# Editing a nanobody against a Naegleria cyclin-dependent kinase regulatory subunit

Target sequence: MSEDISKEFNYSDKYYDDQNEYRHVTLPREFGNRVFKHFDGKLLAEEEWRGIGIEMSRGWVHYGYSPSEHHILLFYRKFSGNGVTPRVKQEQQYQKIIEERETL

Starting nanobody: QVQLQESGGGLVQAGGSLRLSCATSTHSSSVNTMAWFRQAPGKEREFVAVLSLIEGTTDYANSVKNRFTISRDNAKNTVYLQMNSLKPEDTAVYYCAASANYRISRRPEDYGNWGQGTQVTVSS

Structure prediction before any mutation:
């Protein structure tokens, strides 16, 4: 009967830039607006976003709320894989193709 | 660190009312849930009521349902327990407790911060 609201959280797929991985967590709108008000619009430390029921591996940093959609929390983390992010790998491959064409 | 201070206890005749207050020394966002527990001499600590400071949801022990009401002020720095239709068996030390967890809980072990308690005595 009693519902755990955290089961309604939506965790996005990860996306990347050159150095970081990102994701966002979408809370139910009413709950998310209450969270935003409760924390006075401040960024949440790890213990704080775990305290509202967000469950993610270590290293994620809350860096923003989506503009006009405060129930969407934005997270980043330093890419933890070996080497570079998928985006950097793709850019490196493209640059090699360009360099090979220029040495004709 | 959250510090909790209860007040409003005292002696009251059966059928009477009291309102307990629990003030926090900080407005820290690390407090997401507030609860009341009570302990009579020689008995185990017993859940009374709980309030989510985020969701506004409440829960009550069956023994106090419809007689006790947990609430908070607009500043979110004080939680109240309104106790109506008091009975001698409500006599106990009442404790407020705080948790950083969003989920309300009846279990004392889920609360990391406790007040020092306030005595409520209900005479027949």
């Amino acid at each position: 009967m009693s519902e755990d609201i955290s089961k309604e959280f939506n965790y996005s797929d990860k996306y990347y830039d050159d150095q970081n991985e990102y994701r966002h967590v979408t809370l139910p709108r009413e709950f998310g607006n209450r969270v935003f008000k409760h924390f006075d619009g401040k960024l949440l430390a790890e213990e704080e976003w775990r305290g509202i029921g967000i469950e993610m591996s270590r290293g994620w940093v809350h860096y923003g709320y989506s503009p006009s959609e405060h129930h969407i929390l934005l997270f980043y983390r330093k890419f933890s894989g070996n080497g570079v992010t998928p985006r950097v790998k793709q850019e490196q491959q493209y640059q090699k193709i360009i360099e090979e064409r220029e040495t004709l | 660190q959250v510090q909790l201070q209860e007040s409003g206890g005292g002696l009251v005749q059966a059928g009477g009312s009291l309102r307990l207050s629990c003030a926090t020394s900080t407005h820290s966002s690390s407090v997401n849930t507030m609860a009341w527990f009570r302990q009579a001499p020689g008995k185990e600590r017993e859940f009374v009521a709980v309030l989510s400071l985020i969701e506004g949801t409440t829960d009550y022990a069956n023994s106090v349902k419809n007689r006790f009401t947990i609430s908070r002020d607009n500043a979110k720095n004080t939680v109240y327990l309104q106790m109506n239709s008091l009975k001698p068996e409500d006599t106990a030390v009442y404790y407020c407790a705080a948790s950083a967890n969003y989920r309300i809980s009846r279990r004392p072990e889920d609360y990391g911060n406790w007040g020092q308690g306030t005595q409520v005595t209900v005479s027949s």

The site comprised target residues D4 to S6, a helical stretch from F31 to F39, and a patch from A45 to G53. The nanobody, numbered sequentially along its chain, met it with all three CDR loops. All structures and binding effects here came from computation, not measurement.

## G to D at position 56, N to S at position 101

G56 in CDR2 had no stable target contact, and N101 in CDR3 grazed the target's G51. The variant ranked better, and both edits were kept. D56 formed a salt bridge with the target's R34, a plausible source of the gain, while S101 still only grazed G51.

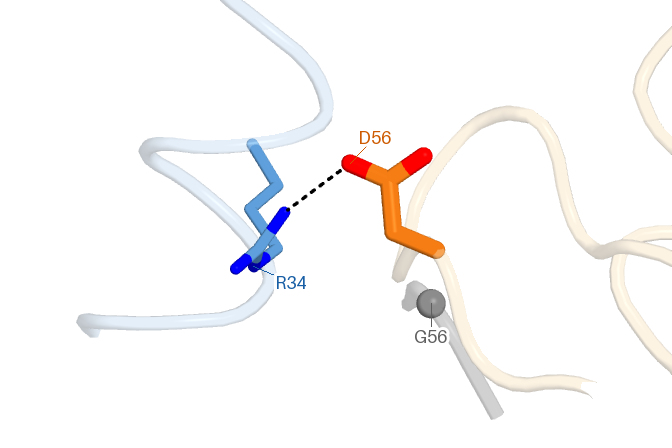
G to D at position 56 near target R34, with the old side chain gray, the new one orange and target residues blue. Throughout, dashed lines are the polar contacts of just the one model drawn; the text follows the consensus of the predictions, so the two can differ.

## N to K at position 32, L to F at position 53

N32 in CDR1 hydrogen-bonded to the target's H38 and G51 backbone, and L53 in CDR2 made a backbone hydrogen bond to H38. This pair ranked far worse and was dropped. No reliable pose emerged; either larger side chain may have crowded H38.

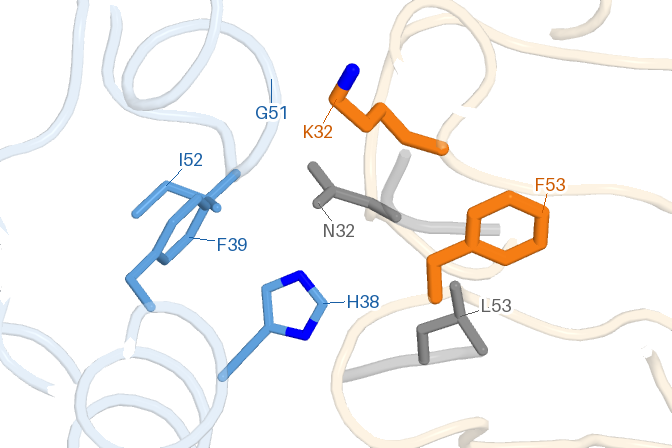
N to K at position 32 and L to F at position 53, with target H38, F39, G51 and I52.

## S to F at position 29, S to N at position 52

The binder's S29 brushed the target's E47 and E48, while its S52 had no steady contact. The modelled interaction got weaker, so neither edit stayed. F29 packed on target F39, D40 and K42, but binder Y102 lost packing on D4, S6 and G51, suggesting a costly shift in pose.

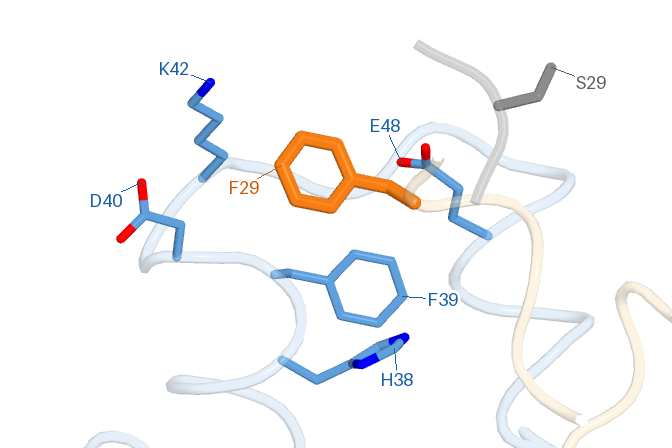
S to F at position 29, with the old binder laid onto the new pose near target F39, D40, K42 and E48.

## V to P at position 31, N to S at position 32

The binder's V31 backbone hydrogen-bonded to target H38, and N32 bonded to H38 and G51. Together the edits were predicted to strengthen binding, and they were carried forward. P31 kept the backbone bond, S32 made only light contact, and binder S29 and S30 gained contacts with target E48. Proline may have stiffened CDR1, or the smaller serine let it settle.

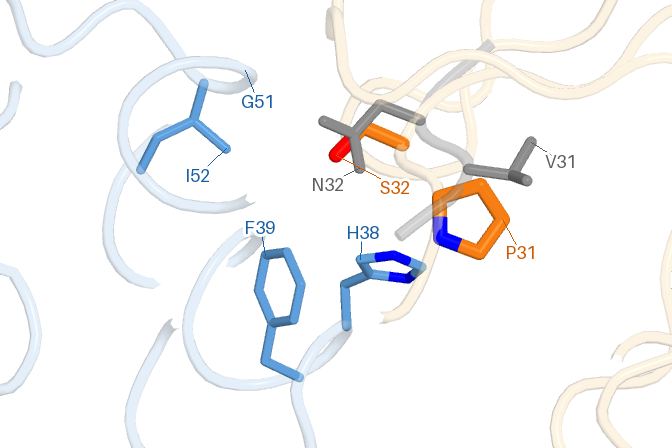
V to P at position 31 and N to S at position 32, with target H38, F39, G51 and I52.

## I to S at position 54, Y to G at position 102

I54 packed on target F31, R34, V35 and H38. Y102 packed on I5, F31 and I52 and hydrogen-bonded to D4, I5 and G51. The variant ranked far below the best design so far and was discarded. It had no dependable pose, probably because so much nonpolar packing vanished at once.

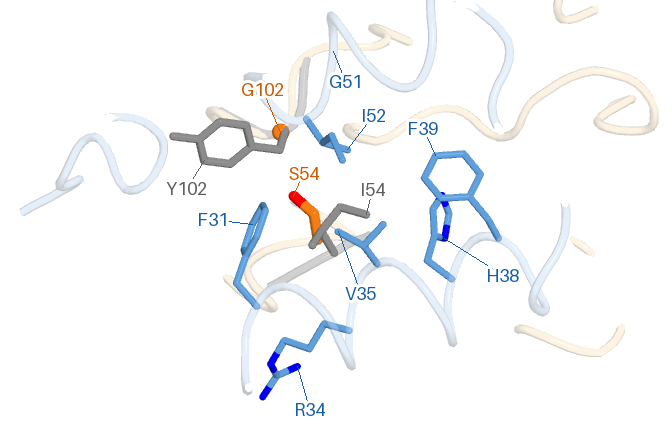
I to S at position 54 and Y to G at position 102, laid onto the earlier pose near target F31, V35, H38 and I52.

## S to F at position 29, S to N at position 101

S29 now hydrogen-bonded to target E47 and packed on E48; S101 grazed G51. Predicted binding was essentially unchanged, and the edits were not adopted. F29 lay against both glutamates, perhaps trading a hydrogen bond for packing. Restoring N101 at no evident cost hinted that D56 had driven the earlier gain.

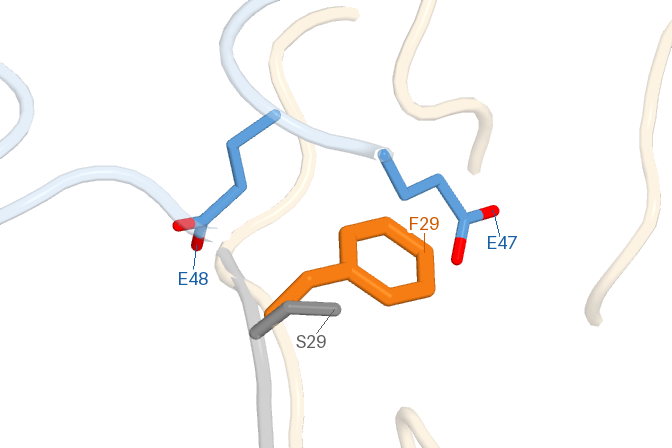
S to F at position 29, beside target E47 and E48.

## S to R at position 30, Y to F at position 102

S30 packed on target F39 and bonded to E48 through its backbone. Y102 lay against I5, F31 and I52, with hydrogen bonds to D4, I5 and G51. These edits were predicted to boost binding, and both were retained.

R30 added packing on H38 and a hydrogen bond to its backbone. F102 lost the D4 and I5 bonds but kept its packing and its backbone bond to G51, while binder R103 gained a bond to target S6. The hydroxyl was apparently dispensable in this largely nonpolar patch.

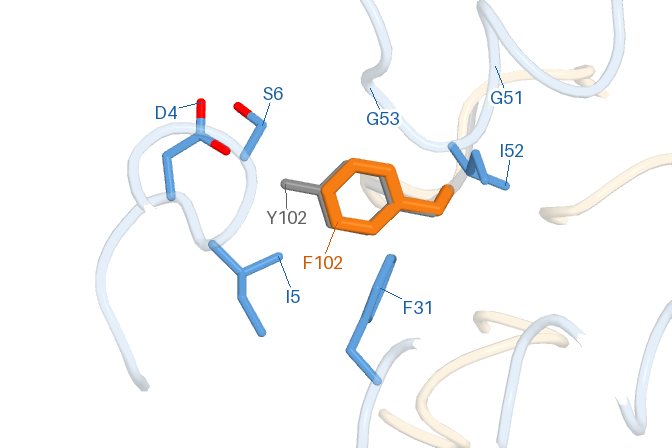
Y to F at position 102, with target D4, I5, F31, G51 and I52.

## P to N at position 31, R to N at position 103

P31 made a backbone bond to target H38; R103 formed a salt bridge with D4 and bonded to S6. The modelled interaction became much weaker, and the pair was rejected. N31 preserved its bond, but short, neutral N103 lost steady contact. The missing salt bridge was a likely cause, though losing proline may have contributed.

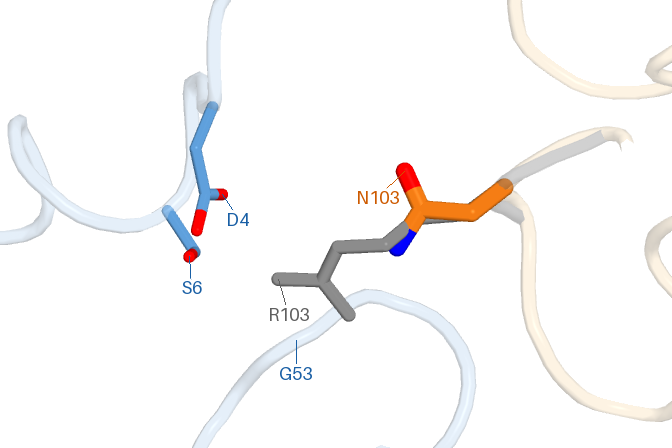
R to N at position 103, near target D4, S6 and G53.

## S to R at position 28, D to S at position 110

Neither binder residue touched the target consistently. The ranking barely moved, and the best design so far stood. R28 only brushed target E48 and S110 stayed out of contact, so added positive charge at the periphery seemed to offer little.

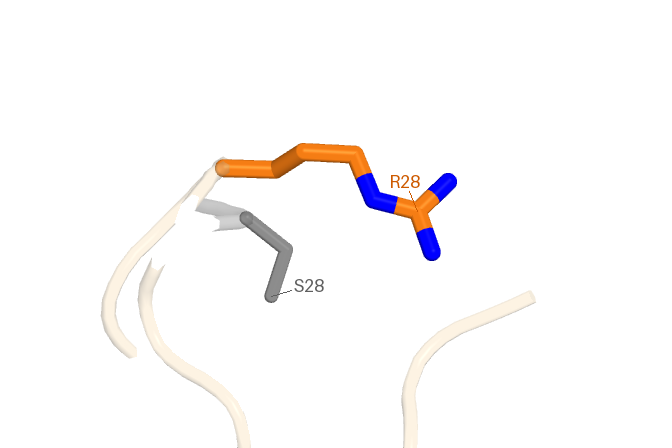
S to R at position 28, with no target residue close enough to be drawn.

## L to R at position 53, S to P at position 101

L53 packed on target H38, and S101 lightly touched G51. The edits were predicted to weaken binding sharply and were abandoned. With no trustworthy pose, the cause remained uncertain: arginine may have fitted poorly beside H38, or proline may have distorted CDR3.

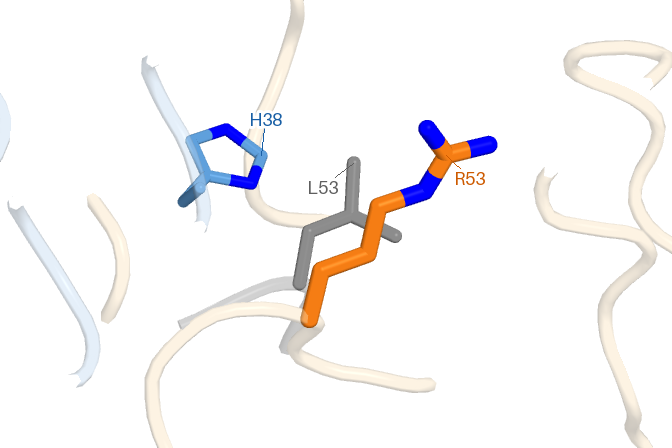
L to R at position 53, beside target H38.

## R to T at position 30, T to L at position 57

R30 packed on target H38 and F39 and bonded to H38 and E48; T57 had no lasting contact. This variant ranked about the same and was not kept. L57 found no partner, while T30 retained everything but the H38 bond. That bond therefore looked optional, suggesting that F102 had mattered more in their shared gain.

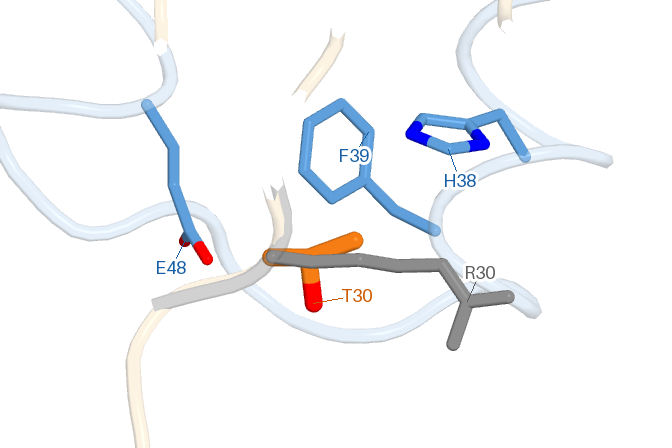
R to T at position 30, with target H38, F39 and E48.

## S to E at position 101, F to L at position 102

S101 grazed target G51, while F102 packed on I5, F31 and I52. A far worse ranking ruled this pair out. E101 still grazed G51, but L102 packed only on F31, and the salt bridges of binder D56 and R103 disappeared. Leucine probably filled the patch poorly, although the added negative charge could also have hurt.

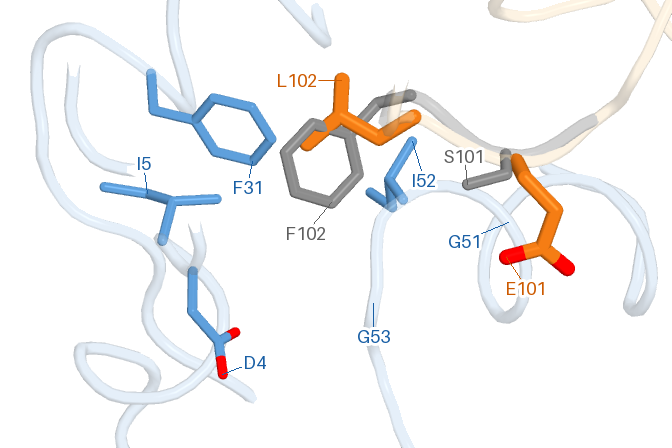
S to E at position 101 and F to L at position 102, with target D4, I5, F31, G51 and I52.

## S to Y at position 29, R to M at position 103

S29 packed on target E48, and R103 engaged D4 and S6. The combination was predicted to diminish binding and was set aside. Y29 packed on E47 and E48, much as phenylalanine had without evident cost. M103 reached D4 but made no salt bridge or S6 bond, again implicating the loss of arginine.

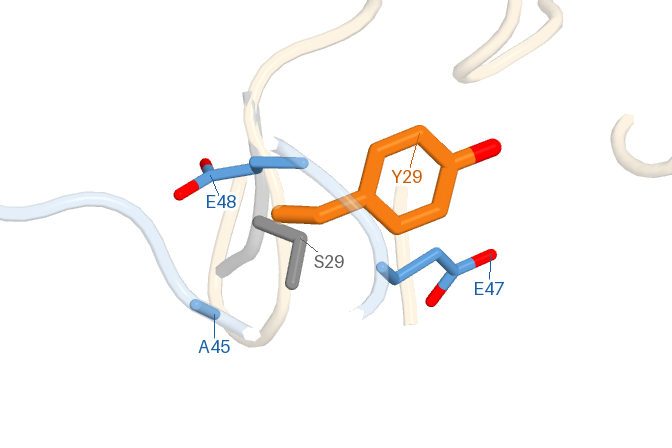
S to Y at position 29, near target A45, E47 and E48.

## R to T at position 30, L to N at position 53

R30 contacted target H38, F39 and E48, and L53 rested on H38. The variant ranked worse and went no further. T30 and N53 both packed on H38, while binder E55 lost contact with target F31. Because T30 had been tolerated before, the polar replacement for leucine was the likelier cause.

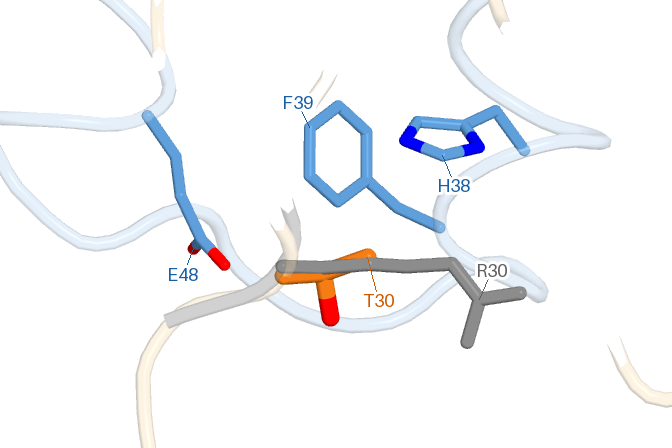
R to T at position 30, shown with target H38, F39 and E48.

## L to I at position 53, A to F at position 100

L53 lay against target H38, and A100 against E47. The modelled interaction held roughly steady, and neither edit was taken up. Both new residues kept those partners; binder K76 gained a bond to the target's K37 backbone, while D56 lost its salt bridge. These changes may have offset one another.

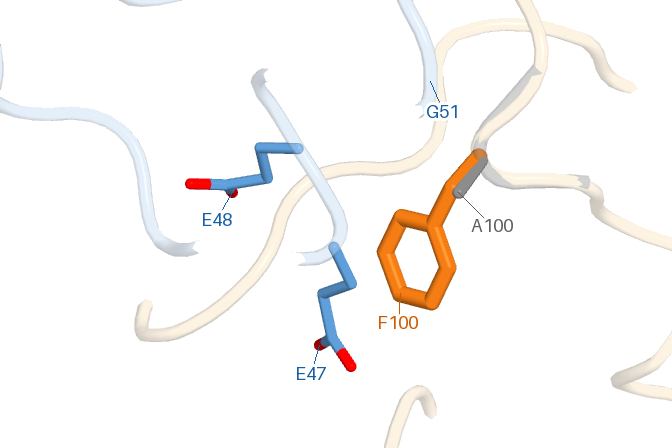
A to F at position 100, near target E47, E48 and G51.

## R to Y at position 30, S to V at position 101

R30 touched target H38, F39 and E48, while S101 skimmed G51. The pair was predicted to weaken binding and was dropped. Y30 exchanged the H38 bond for one to target K42, and V101 still skimmed G51. The contacts did not explain the decline.

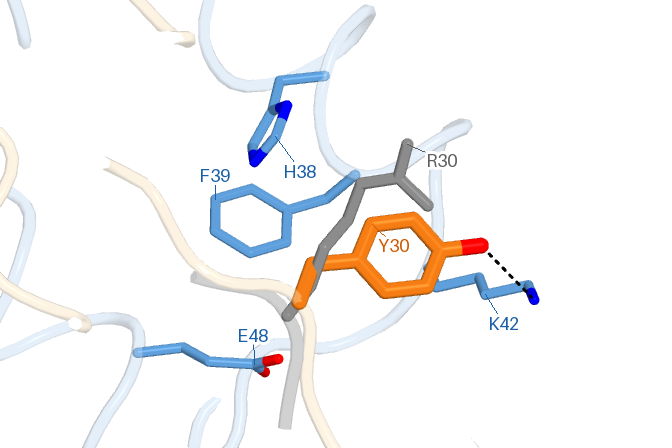
R to Y at position 30, with target H38, F39, K42 and E48.

## The final design and what this target wants

The best design overall carried R30, P31, S32, D56, S101 and F102. It ranked far better than the start, with a confidently predicted interface.

Final nanobody: QVQLQESGGGLVQAGGSLRLSCATSTHSSRPSTMAWFRQAPGKEREFVAVLSLIEDTTDYANSVKNRFTISRDNAKNTVYLQMNSLKPEDTAVYYCAASASFRISRRPEDYGNWGQGTQVTVSS

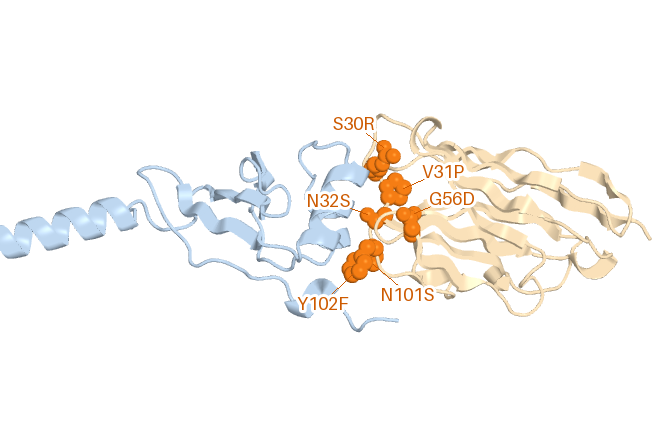
The final complex, with the target pale blue, the binder pale orange and side chains that differ from the start as orange spheres.

The predictions favored a nonpolar center: an aromatic ring at binder position 102 against target I5, F31 and I52, isoleucine at 54 against F31, V35 and H38, and leucine or isoleucine at 53 beside H38. Around it, they favored complementary charges, with binder R103 facing target D4 and binder D56 facing R34. In CDR1, they favored P31 with a small S32, and backbone bonds from positions 30 and 31 to target E48 and H38.

Extra bulk at binder positions 28, 29 and 100 brought no predicted gain. The predictions argued against shrinking 54 or 102, replacing R103, putting aromatic or polar residues at 53, lysine at 32, or proline, glutamate or valine at 101. Since edits always came in pairs, each single-position preference remains an inference.